Antibody Fv variants against a Methanomicrobiales RNA-binding protein

Target, an RNA-binding protein from Methanomicrobiales (residues written without a prefix): MKLLGTVVKTCGSRLLIVRCDAARLPRLYGDVFSRRLRPIGKVVDIFGNVASPYAAVFCRGDHSQSAGEKLYTKGDGKWQKSRN

Starting Fv (heavy chain H: and light chain L:, each numbered sequentially): VH: EVQLVESGGGLVQPGGSLRLSCAASGFTFSSYLMNWVRQAPGKGLEWVGEIETKPNSYTTHYAESVKGRFTISRDDSKNSLYLQMNSLKTEDTAVYYCARTEINEEGGELKYLGLDPWGQGTTVTVSS VL: DIVMTQTPLSLSVTPGQPASISCKSSQSLWMSPDYTALNWVLQKPGQSPQRLIYEASKRASGVPDRFSGSGSGTDFTLKISRVEAEDVGVYYCMQLIDNYTFGQGTKLEIK

Computed backbone of the complex, before any changes:
Amino acid sequence: MKLLGTVVKTCGSRLLIVRCDAARLPRLYGDVFSRRLRPIGKVVDIFGNVASPYAAVFCRGDHSQSAGEKLYTKGDGKWQKSRN
Amino acid sequence: EVQLVESGGGLVQPGGSLRLSCAASGFTFSSYLMNWVRQAPGKGLEWVGEIETKPNSYTTHYAESVKGRFTISRDDSKNSLYLQMNSLKTEDTAVYYCARTEINEEGGELKYLGLDPWGQGTTVTVSS
Amino acid sequence: DIVMTQTPLSLSVTPGQPASISCKSSQSLWMSPDYTALNWVLQKPGQSPQRLIYEASKRASGVPDRFSGSGSGTDFTLKISRVEAEDVGVYYCMQLIDNYTFGQGTKLEIK
Repeated sequence: MKLLGTVVKTCGSRLLIVRCDAARLPRLYGDVFSRRLRPIGKVVDIFGNVASPYAAVFCRGDHSQSAGEKLYTKGDGKWQKSRN
Repeated sequence: EVQLVESGGGLVQPGGSLRLSCAASGFTFSSYLMNWVRQAPGKGLEWVGEIETKPNSYTTHYAESVKGRFTISRDDSKNSLYLQMNSLKTEDTAVYYCARTEINEEGGELKYLGLDPWGQGTTVTVSS
Repeated sequence: DIVMTQTPLSLSVTPGQPASISCKSSQSLWMSPDYTALNWVLQKPGQSPQRLIYEASKRASGVPDRFSGSGSGTDFTLKISRVEAEDVGVYYCMQLIDNYTFGQGTKLEIK
């Protein structure tokens, strides 16, 4: 499982803002997993600048207490380009 | 030598409580996730729960059969894992093992490699 | 929860003969091209369980090369090329996604 990044902010109960690595951006609409490999949601947006990219993750359930947690994706894809 | 030693098993009445301990040695205990796994007499293995490390806020995960009754904790300064069992039922009768979760996180790749080592187990009997 | 189903539940083998144990998961255990979240565990008579195979196909330290694991997705096989008396015990497959679960176990005996 590849590290997507660390949750830096929660917006409501189901949207997570994740600080990512610019060299390893996720796929838009890719599945996102908790550290325990549980599927939690999908990448719905990729934003920010080249030095400080972020992903927005929309969750299937309540994740309002997820700040500081690491999130993961499957390691089968090619690198995705930033949209912004 | 990496070792895990469980203790605190015994006979207890239904509805009672018991606290198990697991003493770890031979490795950096604070760096590893830890588990409890049980085995009822003549039955297979059943995972009970897991506790995370300090960087992941010591978050705990439990099998549905024990949620709300069992609590896993750890004391990294004592290299010790604990299982607090409340509202015990006859179906909780088992040998209880502690086990270390082995993971690899190199290069941002997370892999769970399994449970290694396992302790020798401690027996809990819940009966009238 | 992911259900793990083993077949057979009991196996009696003449020494020196091969053995094969199947494990099926209710969901895919494939996580990436180089990671499948499947273990095999052996519990010898009167002993604690021990890890035998990890990542579906990799032998744990000290495990003889007569043991091999294969499979991906939902179908997995443990093979013993030549069964020895020391191989007696119960073999469990185990999945490592979220809530760990074990198969029912396969008891291996020498006949």

All structures and effects here were predicted by a model, and real binding may differ.

Trial 1 made H:L110Y in CDR-H3 of the starting Fv, the first template. The leucine lay against target R35 and Y72 and shared a backbone hydrogen bond with M1. By the model, the variant was far less likely to bind, and it was dropped. No reliable pose emerged, so crowding by the larger ring in this loop was only a possible explanation.

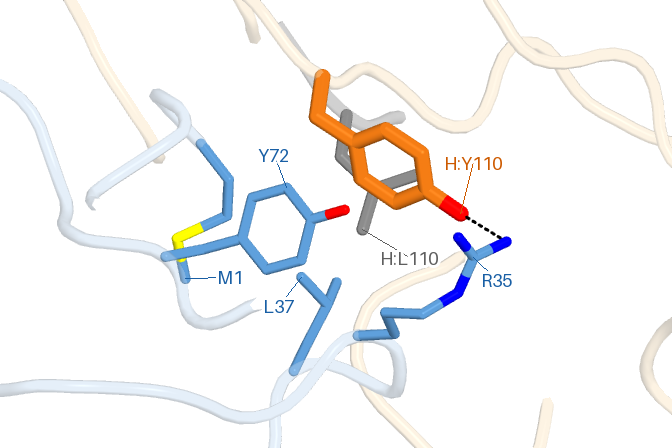
H:L110Y beside M1, R35, L37 and Y72, with the old side chain gray, the new one orange and target residues blue. Only one of the repeated predictions is pictured each time, with dashes for its possible hydrogen bonds; only those that persist from model to model count as bonds in the text.

Trial 2 made H:Y112K in the same loop. The tyrosine touched R35, R36 and L37 and hydrogen-bonded to the R35 backbone. This variant was predicted more likely to bind and became the template. The lysine touched R36 and L37 and bonded to the R36 backbone. H:H61 gained a hydrogen bond to R36 and H:E105 one to Y72, while L:L96 and L:Y100 lost theirs to R36. Removing the ring may have let the neighbors settle enough to offset placing a positive charge near R36.

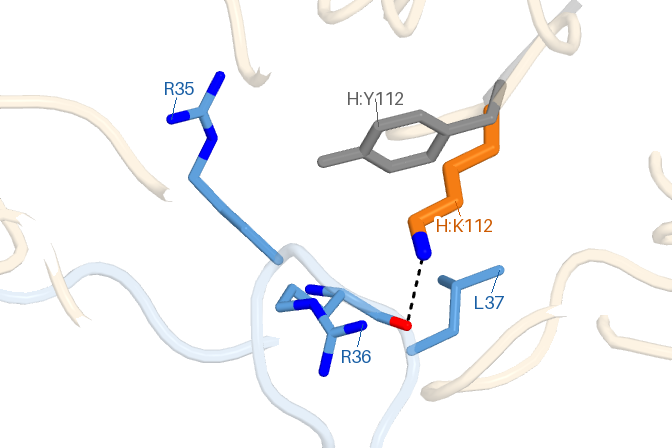
H:Y112K with target R35, R36 and L37.

Trial 3 combined H:K112D/L:I97Y. The lysine contacted R36 and L37, which the CDR-L3 isoleucine only grazed. Predicted binding became far less likely, and the template stayed. The model could not place the variant with confidence, and neither mutation could be blamed alone.

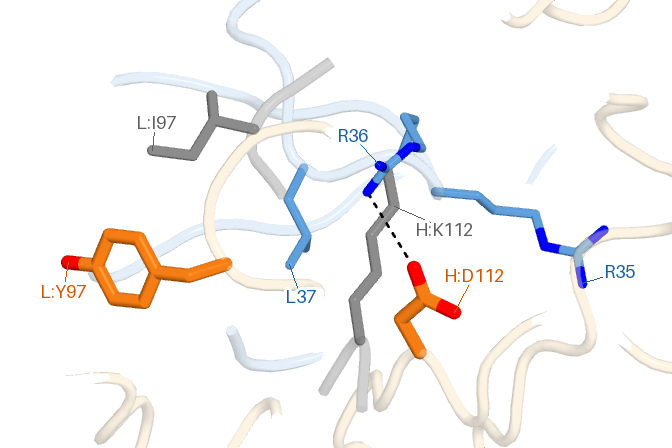
H:K112D/L:I97Y near target R35, R36 and L37.

Trial 4 made L:D98I in CDR-L3. The aspartate held R36 through backbone hydrogen bonds and a salt bridge, and rested against R38. The model rated the variant far less likely to bind, so it was discarded. There was no dependable pose. Beyond removing the charge, a bulky branched side chain may have kept the loop backbone from reaching R36.

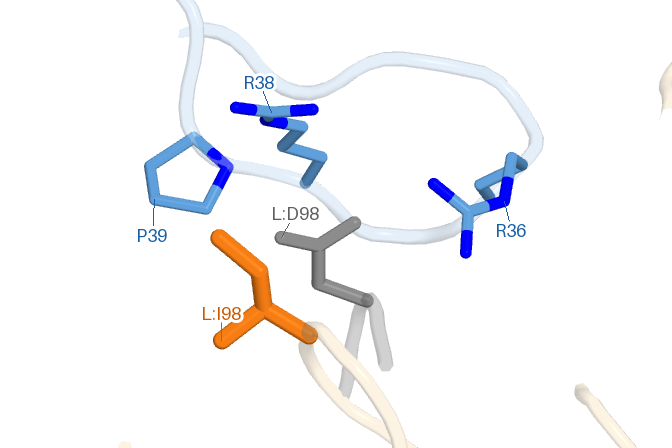
L:D98I with target R36, R38 and P39.

Trial 5 made L:P33L in CDR-L1, where the proline brushed G75. The modelled chance of binding was about the same, and the template was kept. The leucine lay against W79, but that hydrophobic contact apparently added little.

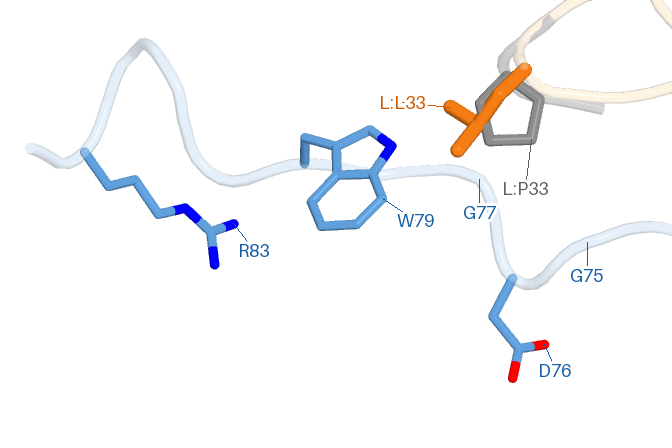
L:P33L among target G75, D76, G77 and W79.

Trial 6 paired H:L33F/H:E105M. The CDR-H1 leucine touched R36, while the CDR-H3 glutamate formed a salt bridge with R35 and a hydrogen bond with Y72. The pair was far less likely to bind, by the model, and was dropped. In a shifted pose, the phenylalanine had no lasting contact, the methionine only skimmed Y72, and H:K112 lost R36, although H:E52 gained salt bridges to R35 and R36. The lost charge, the larger ring or both could have been responsible.

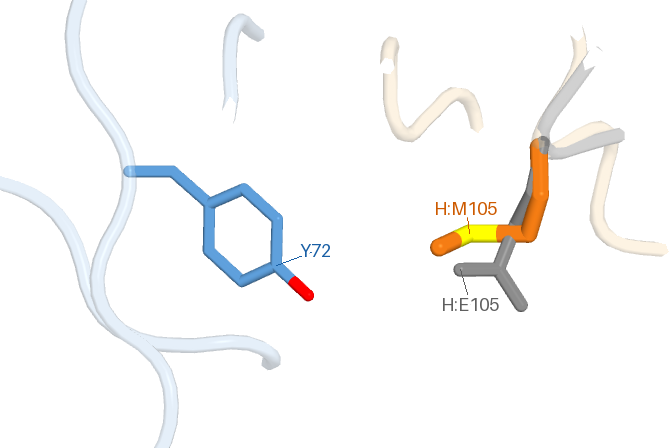
H:E105M near target Y72, with the old binder laid onto the new pose.

Trial 7 made H:E105D/L:P33E, replacing the glutamate that engaged R35 and Y72 and the proline beside G75. The predicted likelihood of binding hardly moved, leaving the template in place. H:D105 kept the R35 salt bridge without the Y72 bond, and L:E33 found no steady partner. This suggested that charge mattered more than reach at H:105.

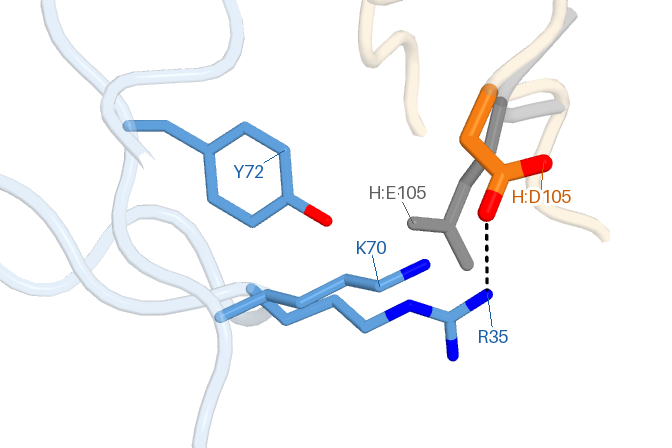
H:E105D with target R35, K70 and Y72.

Trial 8 made H:L110Y on the template carrying H:K112. The leucine touched M1, R35, L37 and Y72 and shared a backbone hydrogen bond with M1. The model found the variant more likely to bind, and it became the template. The tyrosine kept the M1 bond and the packing against R35, L37 and Y72, and added a hydrogen bond to the R35 backbone, while H:E105 lost its bond to Y72. Only H:Y112K separated this variant from that of trial 1. Since H:Y112 had also bonded to the R35 backbone, the two tyrosines had probably competed for the same space.

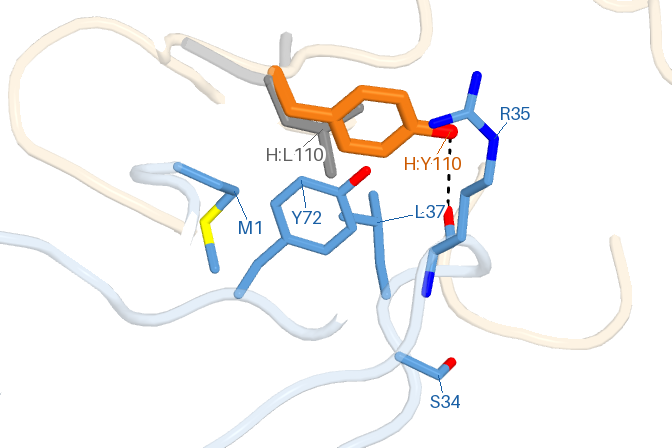
H:L110Y among target M1, S34, R35, L37 and Y72.

Trial 9 made L:M31E/L:Y35T in CDR-L1. Both old residues lay against M1 and L37, and the methionine also reached F33. Binding was far less likely in the prediction, and the pair was set aside. No trustworthy pose resulted. A charged side chain and a small polar one would plausibly cover this hydrophobic patch poorly, though their effects were not separated.

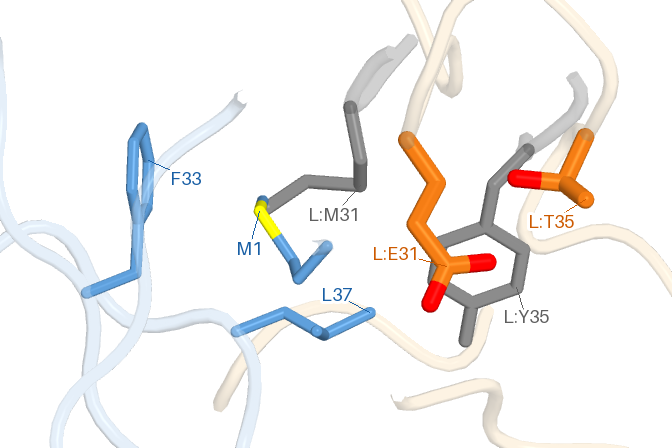
L:M31E/L:Y35T beside target M1, F33 and L37.

Trial 10 made L:P33D, at a proline that now grazed W79. By the model, the variant was about as likely to bind as the template, which was retained. The aspartate made no persistent contact, so its charge seemed to go unused.

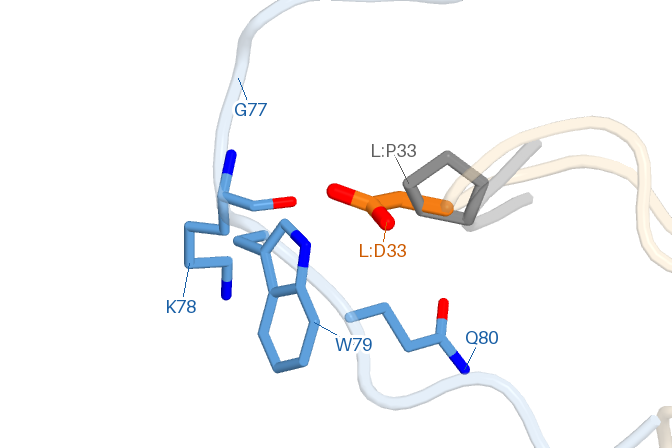
L:P33D with target G77, K78, W79 and Q80.

Trial 11 made L:P33M, replacing the same proline at the edge of W79. The computed chance of binding stayed level, and the template was unchanged. The methionine did not settle against the target. With hydrophobic and acidic replacements alike tolerated, the position appeared peripheral.

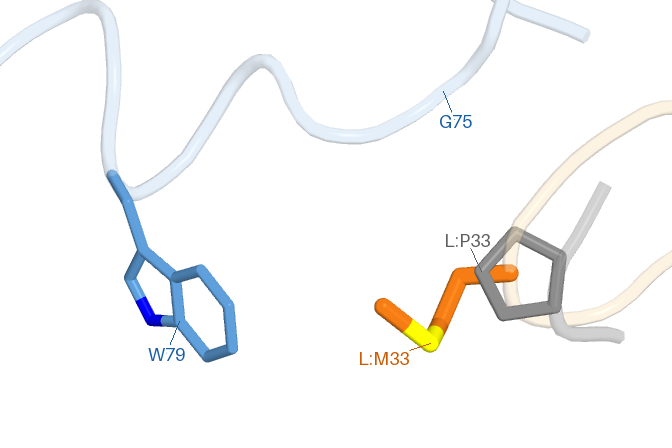
L:P33M near target G75 and W79.

Trial 12 combined L:S32D/L:D98G. The CDR-L1 serine lightly touched M1 and K74, while the aspartate formed salt bridges with R36 and R38 and backbone hydrogen bonds with R36. Together the mutations made binding more likely, by the model, and both entered the template. L:D32 hydrogen-bonded to the backbones of M1 and G75 and pressed against K74, while L:G98 kept the backbone bonds to R36 without the salt bridges. L:P33 gained contact with G77 and L:I97 with L37, whereas H:E50 lost its salt bridge to R36. The gain could have come from the new CDR-L1 bonds, a less hindered CDR-L3 or both. At L:98, the backbone appeared to matter more than the charge.

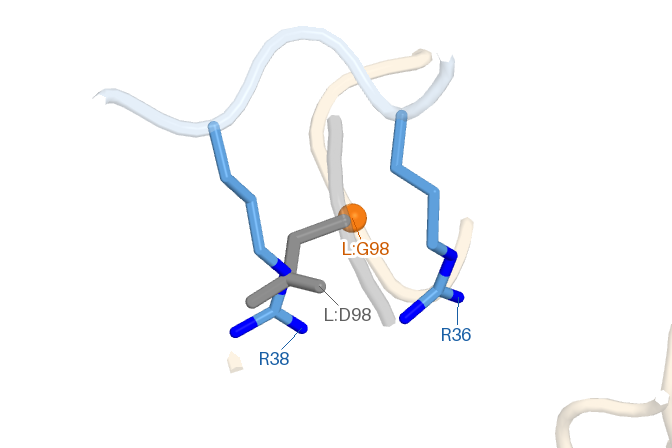
L:D98G with target R36 and R38.

Trial 13 made H:G108Y in CDR-H3, where the glycine shared a backbone hydrogen bond with target L3. The variant was predicted less likely to bind and was not kept. The pose moved, and the tyrosine touched target L3 and R24 and hydrogen-bonded to D21. These contacts apparently did not repay the loss of the backbone bond, of L:D32 packing against M1 and of L:P33 against G77.

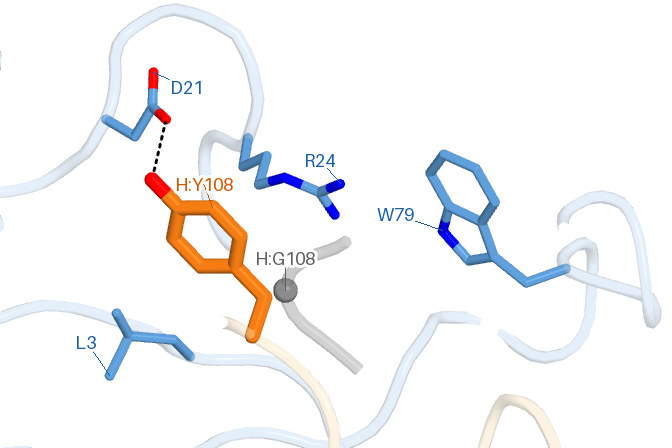
H:G108Y among target L3, D21, R24 and W79.

Trial 14 made H:G108M at the same glycine, bonded to the target L3 backbone. The model judged binding far less likely, and the template stood. In the altered pose the methionine merely brushed M1. The backbone bond to target L3 was gone, as was that of H:Y110 to M1, and R36 traded H:H61 for H:L33 and H:E50. The loop may have needed glycine's small size or flexibility to lie along the target's first strand.

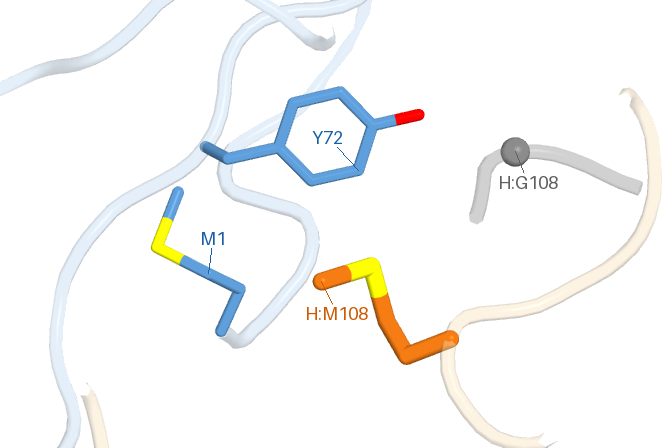
H:G108M near target M1 and Y72, with the old binder laid onto the new pose.

Trial 15 made H:G108A/H:Y110N. The old residues bonded to the backbones of target L3 and M1, respectively, and the tyrosine also engaged R35, L37 and Y72. Far less likely to bind by the model, this variant was dropped. The pose shifted and those backbone bonds vanished, leaving the alanine grazing Y72 and the asparagine grazing R35. Either a more restricted loop or the missing ring might have undone the pairing with the strand.

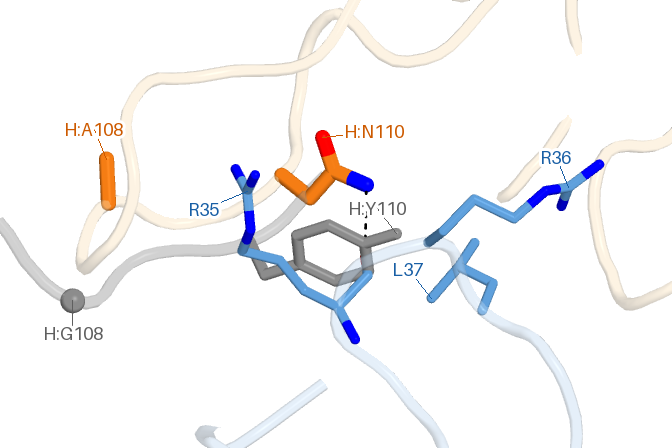
H:G108A/H:Y110N near target R35, R36 and L37, with the old binder laid onto the new pose.

Trial 16 made L:D34F in CDR-L1, where the aspartate rested against G77. The prediction showed binding to be far less likely, so the aspartate stayed. No convincing pose was available to explain this, though a large hydrophobic ring may have fitted poorly beside the polar target loop.

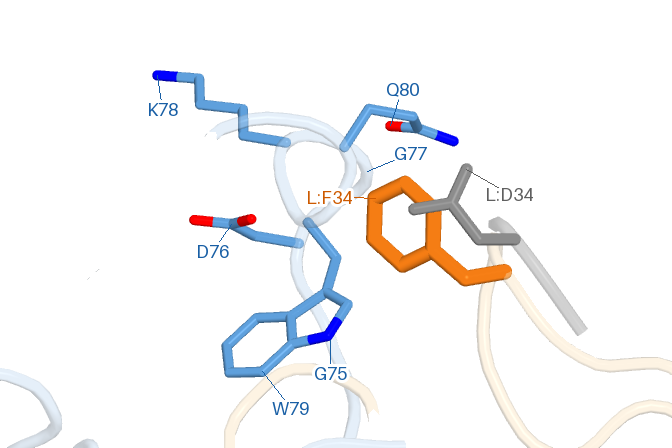
L:D34F beside target G75 through Q80, with the variant laid onto the earlier design's pose.

Trial 17 made H:P55H in CDR-H2, at a proline with no regular target contact. Binding was neither clearly more nor less likely, by the model, and the template was kept. The histidine also lacked a steady contact, suggesting that the position lay outside the working interface.

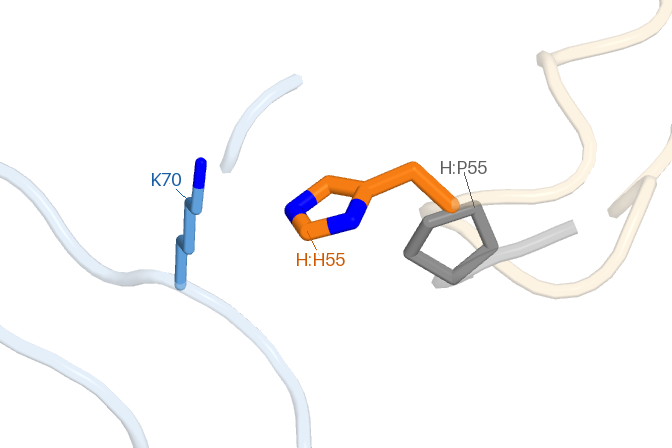
H:P55H with target K70.

The best design was the template from trial 12, carrying H:L110Y/H:Y112K/L:S32D/L:D98G. By the model, it was far more likely to bind than the starting Fv, and its interface was predicted with confidence.

Final Fv: VH: EVQLVESGGGLVQPGGSLRLSCAASGFTFSSYLMNWVRQAPGKGLEWVGEIETKPNSYTTHYAESVKGRFTISRDDSKNSLYLQMNSLKTEDTAVYYCARTEINEEGGEYKKLGLDPWGQGTTVTVSS VL: DIVMTQTPLSLSVTPGQPASISCKSSQSLWMDPDYTALNWVLQKPGQSPQRLIYEASKRASGVPDRFSGSGSGTDFTLKISRVEAEDVGVYYCMQLIGNYTFGQGTKLEIK

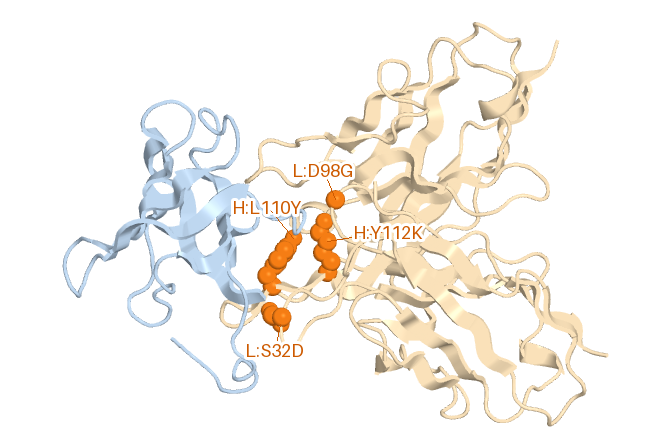
The whole final complex, with the target pale blue, the binder pale orange and side chains that differ from the start as orange spheres.

Overall, the predictions favored a CDR-H3 whose backbone paired with the target strand at M1 and L3, with glycine at H:108 and tyrosine at H:110, provided H:112 was lysine rather than another tyrosine. Along the basic R35 to R38 loop, the favored design placed acids at H:52 and H:105 against R35, and hydrogen-bonded to R36 through H:H61, L:N99 and the L:98 backbone. It covered M1, F33 and L37 with the hydrophobic side chains of L:M31 and L:Y35. Aspartate at L:32, reaching the M1 and G75 backbones, was favored together with glycine at L:98.

The predictions argued against adding a side chain at H:108, against isoleucine at L:98 and against phenylalanine at L:34. Tested only as pairs, L:M31E/L:Y35T, H:L33F/H:E105M and H:K112D/L:I97Y were also disfavored, so adding acid was no general remedy on this basic surface. L:33 and H:55 tolerated the replacements tried but offered no predicted gain.